User: How can an antibody grip a site that mixes charged arginines with greasy side chains and exposed backbone? The target is an archaeal OB domain-containing protein, and the binder is an Fv.

Target: MRQSKSTHRAKKTQAYRQKVSELVADSPVHRIELVLLRVYPRRMVYSDQYVGPVAAACGRDETGIVGVVLWNEQIEKVKVGDVLRIESGWCRSRNGELVVSTGKNGTMQILHR

Starting Fv: VH: QVQLVQSGAEVKKPGSSVKVSCKASGGTEKLKYVSWVRQAPGQGLEWMGWILVKHAVTNYAQKFQGRVIITADESSNTAYMELNSLKSEDTAVYYCAKNADEDDDDPLSFHDLPLEIWGQGTMVTVSS VL: DIVLTQTPLSLPVSLGDQASISCRSSQSGNDFLYEPYVHWYLQKPGQSPKLLIYKNSNRASGVPDRFSGSGSGTDFTLKISRVEAEDLGVYFCSQISEDYKLTFGAGTKLELK

Here is the predicted structure of the unmutated complex.
């Protein structure tokens, strides 16, 4: 008997979420879950990759607070107090603060309202 | 390396208009962002406006709002600056410049890019 | 409506001297969507401006390591450790505002005594 199914252990690691305290600037964010604390007024952004509205926001988990960038329709979907999940996102440093967003390839969903 | 080649010098009368061209050549890259900057004789650099070519979005310095029109033609990889209602104080060298490309690994990096490559300049003289 | 104040406006030097040029911005960044970088350009007599330093401290391609940029917030500095004849000309700082308008400093003329 004694034969463990090593393939089932891989499924457990798929549920791992990163914590704010583990974030590193200029790095991918596989999965992070944050309570939105504040959403700032939107503004327009102009770049080759994106022209459209963005809003700065502030989110937390049990380990800390981090900036959040919300793009386009994401701004309309959220409310303060929501628990958000960002997957395949990006972390960067801006003005000495860490911020996370979905980036160009990530997703966001609302887990709890 | 991409070069920006501008149209030749022009002499204009007050009240007329000038249109300066800026063609990217010597590479395969499409123009994405072009700024126009002028320099009056013996003076510093004065930003006039920019265009995001792909989106056809422009931004003009307040001083030139209503007088400047910046356009681009993607098929010829050429940008244009038109300045209307010319005055003698518009006598200057007019430069086009492109920024460095955005960093693909930083999707939030979008506008603090330097003017990496400059055209040779176009002298526009407005004689009274 | 950024004002960039360069000092000095004229900087007479002897070859081999250290030179230091200041650029002060009327605006500080306090929003992580806006990073108030300074860029430096050199315009040699009869030539177009050329990029020298970007994003405060990064040397452009082909720029010798005797050039260094530093600063943050509202105060930025360009230093030349040992001035050479090819370094003579007018130095301009630039900054992009939150509404994506460019501003140049008035320029600093580096010239022989």
């Amino acid at each position: 008997m004694r034969q463990s199914k090593s393939t089932h252990r891989a499924k457990k690691t798929q549920a791992y979420r990163q914590k704010v305290s583990e974030l590193v600037a200029d790095s991918p964010v596989h999965r992070i879950e944050l309570v939105l604390l504040r959403v700032y007024p939107r503004r327009m952004v102009y770049s080759d990759q994106y022209v459209g509205p963005v809003a700065a926001a502030c989110g937390r988990d049990e380990t800390g607070i981090v900036g959040v960038v919300l793009w386009n329709e994401q701004i309309e979907k959220v409310k303060v107090g929501d628990v958000l999940r960002i997957e395949s996102g990006w972390c960067r440093s801006r003005n000495g603060e860490l911020v996370v967003s979905t980036g160009k390839n990530g997703t966001m969903q609302i887990l709890h309202r | 390396q991409v070069q920006l080649v501008q149209s030749g010098a022009e002499v204009k009368k007050p009240g007329s208009s000038v249109k300066v061209s800026c063609k990217a050549s010597g590479g395969t890259e499409k123009l994405k962002y072009v700024s126009w900057v002028r320099q009056a004789p013996g003076q510093g650099l004065e930003w006039m406006g920019w265009i995001l070519v792909k989106h056809a979005v422009t931004n003009y310095a307040q001083k030139f709002q209503g007088r400047v029109i910046i356009t681009a033609d993607e098929s010829s990889n050429t940008a244009y600056m038109e300045l209307n209602s010319l005055k003698s104080e518009d006598t200057a060298v007019y430069y086009c410049a492109k920024n460095a490309d955005e960093d693909d690994d930083d999707p939030l990096s979008f506008h603090d890019l330097p003017l990496e490559i400059w055209g040779q300049g176009t002298m526009v003289t407005v004689s009274s | 409506d950024i004002v960039l104040t360069q000092t000095p406006l004229s900087l007479p030097v002897s070859l081999g001297d250290q030179a230091s040029i200041s650029c002060r911005s009327s605006q500080s960044g306090n929003d992580f969507l806006y990073e108030p970088y300074v860029h430096w350009y050199l315009q040699k007599p009869g030539q177009s401006p050329k990029l020298l330093i970007y994003k405060n401290s990064n040397r452009a391609s082909g720029v010798p390591d005797r050039f260094s940029g530093s600063g943050s917030g509202t105060d930025f500095t360009l230093k030349i450790s040992r001035v050479e004849a090819e370094d003579l000309g007018v130095y301009f700082c630039s900054q992009i505002s939150e509404d994506y308008k460019l501003t140049f400093g008035a320029g600093t003329k580096l010239e022989l005594k």

Reply: It has to balance charge pairing, nonpolar contact and hydrogen bonding. The structures and outcomes here are model-based predictions, untested by experiment. Numbering is sequential along each chain. Binder residues carry HC or LC, for heavy or light chain; all others are the target's.

User: The first trial combines HC F110S, HC H111D and LC G29A. HC Phe110 rests against Ser47, HC His111 has no lasting contact, and LC Gly29 grazes Asn95. Is affinity better than at the start?

Reply: No, predicted affinity is about equal, so the starting design remains the incumbent. HC Ser110 hydrogen-bonds to the Tyr46 backbone and HC Asp111 pairs with Arg43 and Arg94, while LC Asp31 loses its Arg43 salt bridge. Gains and losses may cancel.

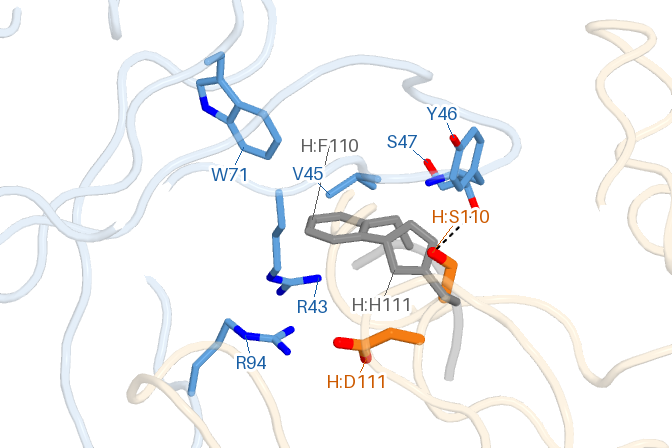
HC F110S and H111D near Arg43, Tyr46 and Arg94, with old side chains gray, new ones orange and target residues blue. These views use one predicted model apiece and draw its polar contacts as dashes; only those that persist from model to model count as bonds in the text.

User: Would HC P107V, LC D31Q and LC L33R compromise the hold? HC Pro107 brushes Gln49 and Trp71, LC Asp31 pairs with Arg43, and LC Leu33 lies against Arg43, Val54, Ala56 and Val69.

Reply: Yes, they likely compromise it. The binder repositions, HC Val107 meets Gln49, Tyr50 and Trp71, and LC Arg33 turns to Asn95 and Glu97. LC Gln31 loses the salt bridge. Giving up both that pair and the leucine's nonpolar contacts may explain the decline.

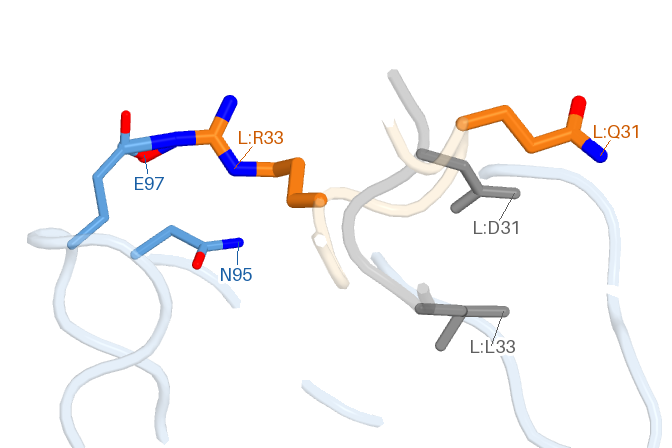
LC L33R and D31Q with Asn95 and Glu97, the old binder superimposed on the new pose.

User: Are HC K54Q, HC E102I and LC P36S predicted to strengthen or weaken binding? HC Glu102 touches Ser47 and hydrogen-bonds to Asp48 and Gln49. HC Lys54 only skims Asp48, and LC Pro36 skims Asn95.

Reply: They are predicted to weaken it. HC Ile102 cannot make those side-chain hydrogen bonds and loses contact, and HC His55 lets go of the Ser47 backbone. Losing the glutamate is the likeliest cause, though it is not isolated.

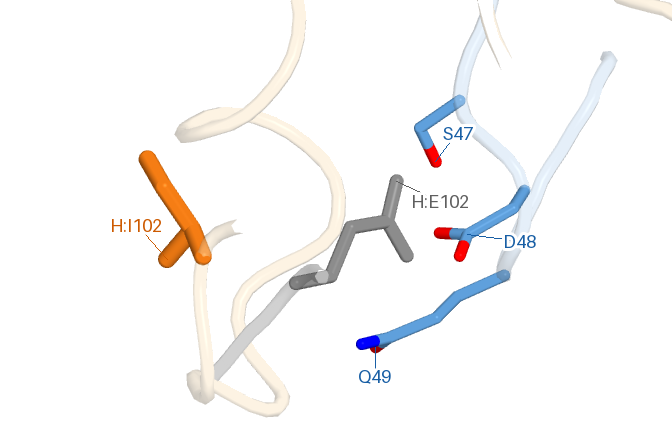
HC E102I beside Ser47, Asp48 and Gln49.

User: Is binding lower or higher after LC G29S alone, where the glycine just reaches Asn95?

Reply: Neither; predicted binding is essentially the same. The serine makes no lasting contact, and LC Leu33 slips off Val54. This position seems peripheral.

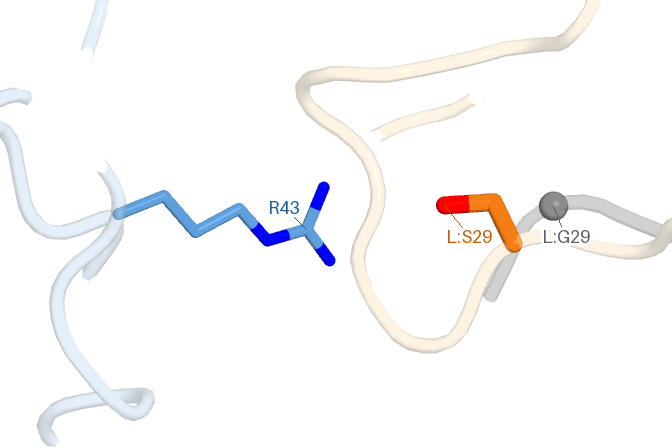
LC G29S with Arg43, the old binder superimposed on the new pose.

User: Do HC D104Q, LC L33P and LC Y34N render the binder less effective? LC Leu33 covers the patch around Val54, HC Asp104 grazes Gln49 and Lys104, and LC Tyr34 grazes Arg43 and Asn95.

Reply: Yes, it is predicted to bind less effectively. LC Pro33 keeps only Ala56, LC Asn34 loses contact, and the salt bridge from LC Asp31 to Arg43 breaks. Proline probably covers the patch too poorly, although the other substitutions may contribute.

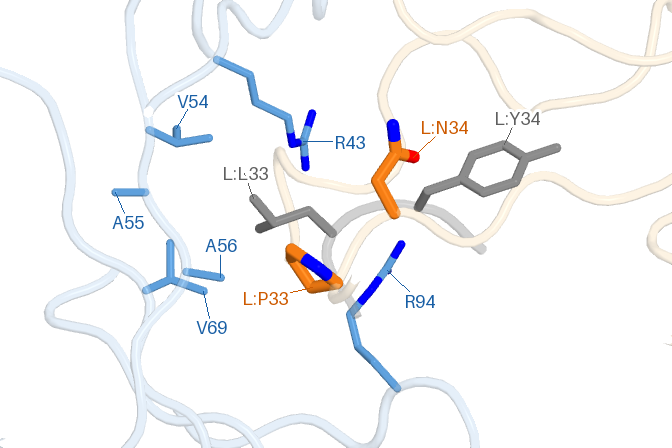
LC L33P and Y34N near Arg43, Val54, Ala56 and Val69.

User: Do HC D105R, LC G29R and LC Y100E give better affinity than the incumbent? LC Tyr100 sits against Val45 and Tyr46; the other two positions have little or no contact.

Reply: No, poorer predicted affinity. HC Arg105 reaches Trp90 and LC Arg29 finds no partner, while LC Glu100 keeps Tyr46 but loses Val45. Removing an aromatic ring could be costly, as could adding positive charge near an arginine-rich surface.

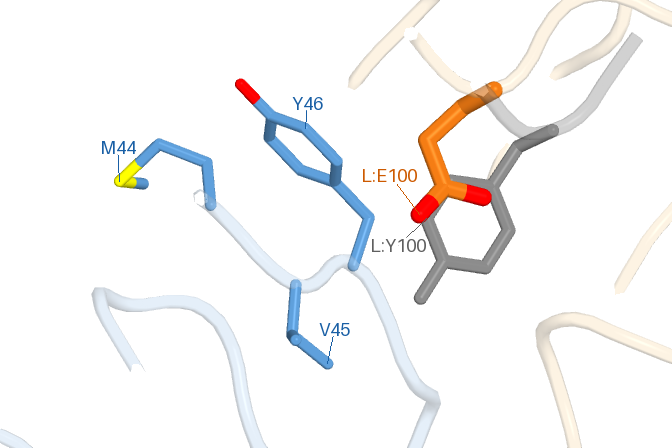
LC Y100E beside Met44, Val45 and Tyr46.

User: Would HC H111N compromise the hold, given that the histidine has no stable contact?

Reply: That is unlikely; the modelled hold stays about the same. The asparagine only brushes Val45 and Tyr46, apparently too lightly to matter.

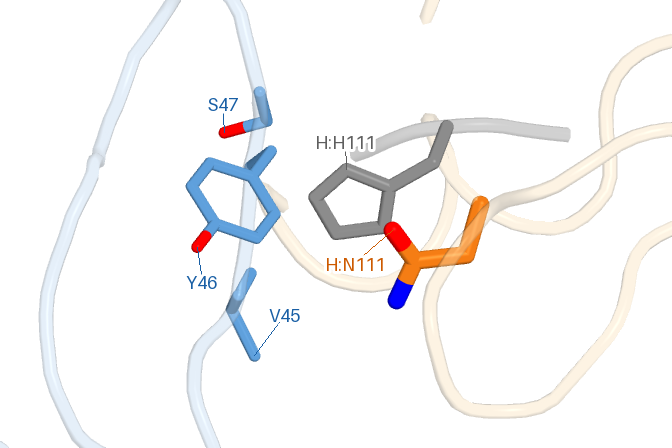
HC H111N near Val45, Tyr46 and Ser47.

User: Is HC H111T, replacing that same unengaged histidine, predicted to strengthen or weaken binding?

Reply: Neither; predicted binding stays about the same. The threonine skims Tyr46. LC Tyr100 trades its Val45 contact for a hydrogen bond to the Met44 backbone, and HC Glu102 releases the Gln49 backbone. HC position 111 looks tolerant.

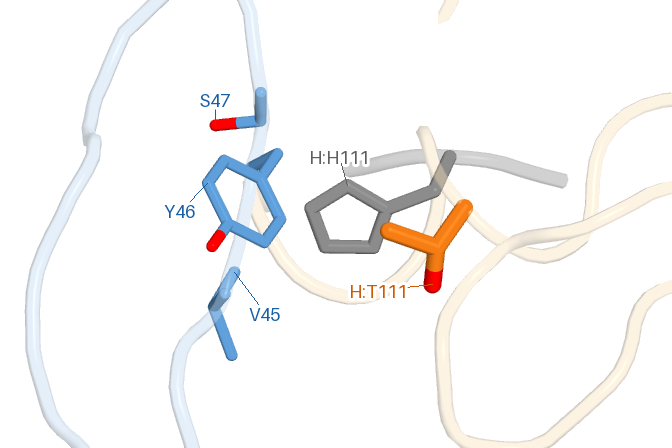
HC H111T near Val45, Tyr46 and Ser47.

User: Is binding lower or higher after HC F110N, which replaces the ring lying against Ser47?

Reply: It is essentially the same in the prediction. Asparagine still touches Ser47, though HC Glu102 loses a hydrogen bond to Gln49. The ring appears dispensable.

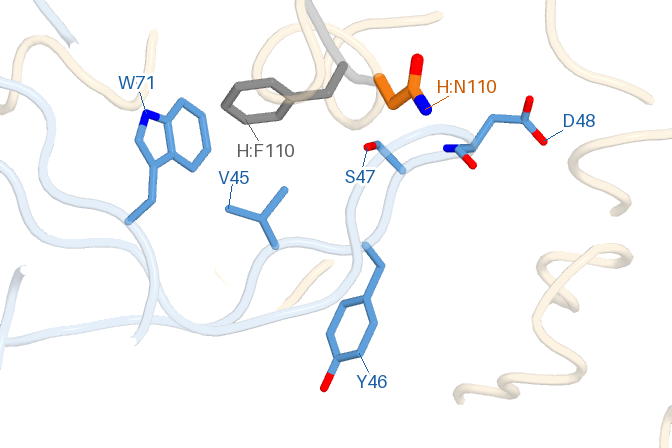
HC F110N near Tyr46, Ser47 and Asp48.

User: HC Asp106 lies against Arg92 and forms a salt bridge with it. Does HC D106I render the binder less effective?

Reply: Yes, less effective, as predicted binding goes down. Isoleucine hardly reaches Arg92, HC Glu102 loses its hydrogen bonds to Gln49, and HC Phe110 leaves Ser47. The charge pair probably helps anchor this CDR-H3 loop.

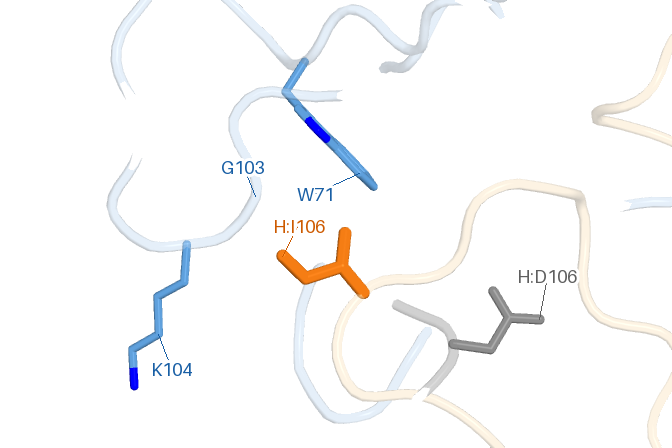
HC D106I with Trp71, Gly103 and Lys104, the old binder superimposed on the new pose.

User: HC Leu52 nestles against Tyr46 and Ser47. Does HC L52P give better affinity?

Reply: No, the computed affinity is poorer. Proline retains only faint contact with both. HC Tyr33 gains contacts with Ser47 and Asp48, but HC His55 loses its bond to Ser47 and HC Glu102 leaves Asp48. The leucine's reach and unconstrained backbone probably suit this spot better.

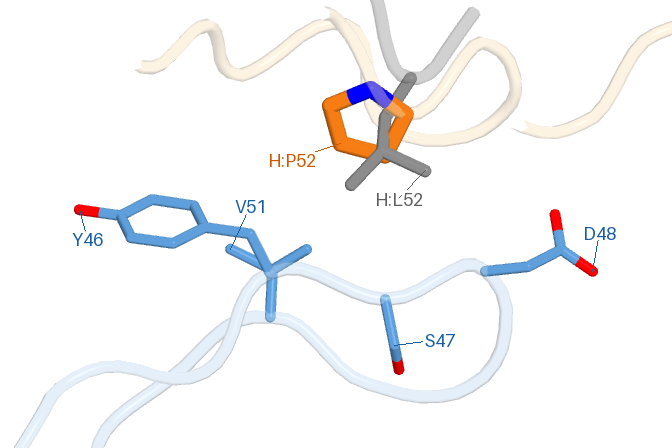
HC L52P beside Tyr46, Ser47, Asp48 and Val51.

User: Would HC D103E, LC F32P and LC Y34F compromise the hold? LC Phe32 touches Ala56, Gly67, Val68, Val69, Arg94 and Val99, and its backbone hydrogen-bonds to Arg94. HC Asp103 grazes Gln49, and LC Tyr34 grazes Arg43 and Asn95.

Reply: That is unlikely; the hold is predicted to tighten, and this becomes the incumbent. LC Pro32 rests against Tyr40 and Ala56, while the other new side chains contribute little directly. HC Asp104 now pairs with Arg92 and HC Ser109 hydrogen-bonds to Arg94, though HC Glu102 leaves Asp48. The contacts do not readily explain the gain, and no single substitution can be credited.

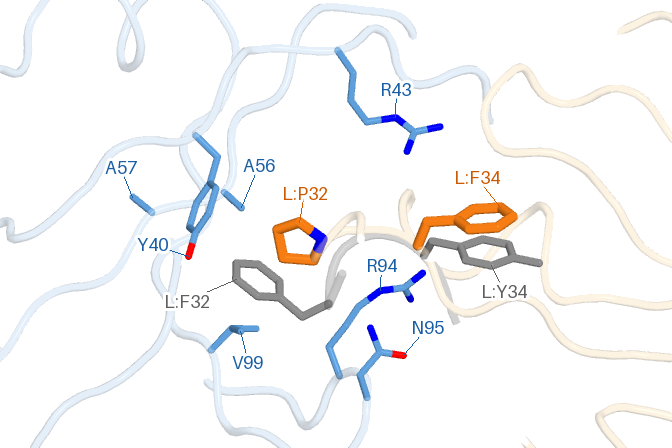
LC F32P and Y34F near Tyr40, Arg43, Ala56 and Arg94.

User: In this incumbent, HC Phe110 touches Ser47 and Asp48. Is HC F110S alone predicted to strengthen or weaken binding?

Reply: It is predicted to strengthen it, and is carried forward. HC Ser110 and HC Tyr33 both hydrogen-bond to the Tyr46 backbone, and HC Glu102 regains Asp48, although the new links to Arg92 and Arg94 go. A small hydroxyl side chain probably fits this strand well. Its neutral showing in the first trial may reflect the accompanying substitutions or the different background.

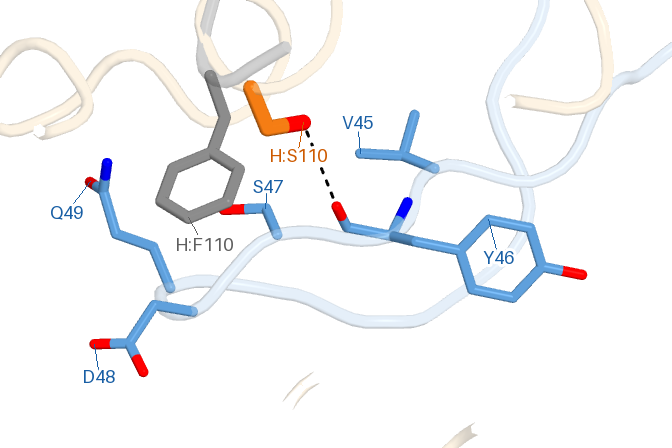
HC F110S beside Val45, Tyr46, Ser47 and Asp48.

User: Is binding lower or higher after LC D31N, at the aspartate that pairs with Arg43?

Reply: Predicted binding is lower. Asparagine merely brushes Pro41, Arg43 and Ala56, LC Leu33 leaves Arg43, and hydrogen bonds to Gln49 disappear. Since the two side chains are similar in size, charge is the likely reason. The first trial tolerated losing this salt bridge, perhaps because HC Asp111 supplied another.

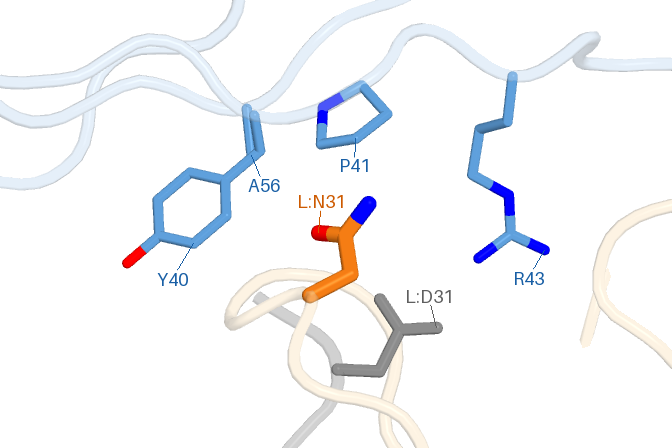
LC D31N near Tyr40, Pro41, Arg43 and Ala56.

User: HC Pro107 now sits against Gln49, Tyr50 and Trp71. Does HC P107E render the binder less effective?

Reply: Yes, it is predicted to be far less effective. The glutamate still touches Gln49 and Trp71 and makes a backbone hydrogen bond to Ser47, but loses Tyr50. HC Glu102, HC Glu103 and HC Asp105 all lose hydrogen bonds to Gln49. A charge probably suits this aromatic spot poorly, and proline may also help shape the loop.

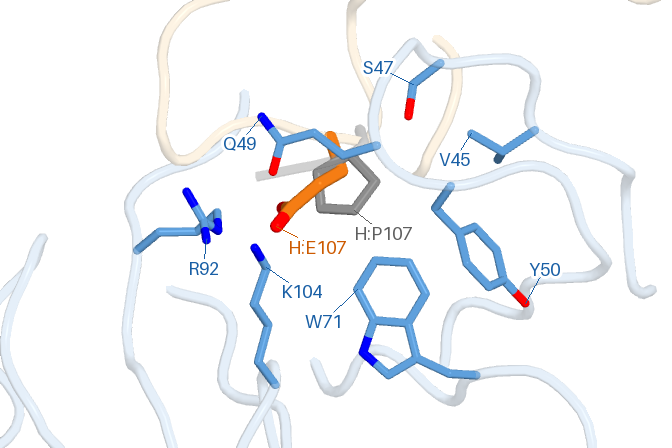
HC P107E among Ser47, Gln49, Tyr50 and Trp71.

User: Which design comes out best, and what does this target want?

Reply: The best carries HC D103E, HC F110S, LC F32P and LC Y34F, and its predicted binding is far better than the start's, with a confidently modelled interface.

Final Fv: VH: QVQLVQSGAEVKKPGSSVKVSCKASGGTEKLKYVSWVRQAPGQGLEWMGWILVKHAVTNYAQKFQGRVIITADESSNTAYMELNSLKSEDTAVYYCAKNADEEDDDPLSSHDLPLEIWGQGTMVTVSS VL: DIVLTQTPLSLPVSLGDQASISCRSSQSGNDPLFEPYVHWYLQKPGQSPKLLIYKNSNRASGVPDRFSGSGSGTDFTLKISRVEAEDLGVYFCSQISEDYKLTFGAGTKLELK

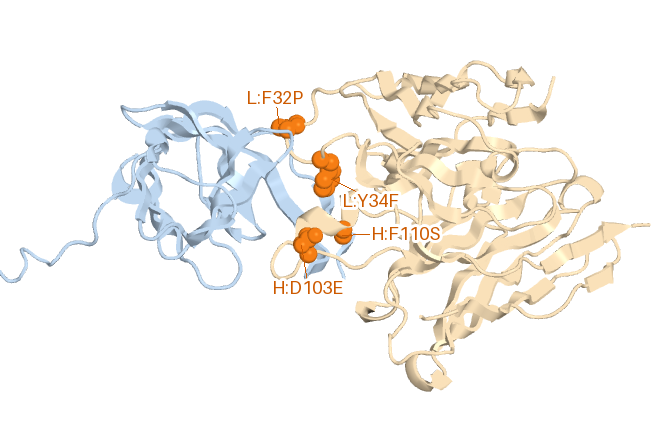
The whole final complex, target pale blue and binder pale orange, with side chains that differ from the start as orange spheres.

The predictions favor acids facing the arginines: LC Asp31 at Arg43, and HC Asp106 at Arg92 and Arg94. They favor nonpolar cover from HC Leu52 at Tyr46 and HC Pro107 at Tyr50 and Trp71. Along Tyr46 to Gln49 they favor hydrogen bonding, from a small HC Ser110 and probably HC Glu102.

Evidence from combined substitutions also supports keeping LC Leu33 over Val54 and Ala56, and an aromatic LC Tyr100 against Val45 and Tyr46. LC Pro32, LC Phe34 and HC Glu103 are supported only as a set. HC position 111 and LC position 29 accept small polar residues without predicted gain.

The changes to avoid are neutralizing those arginine-facing aspartates, putting a charge at HC position 107, and replacing either leucine with proline.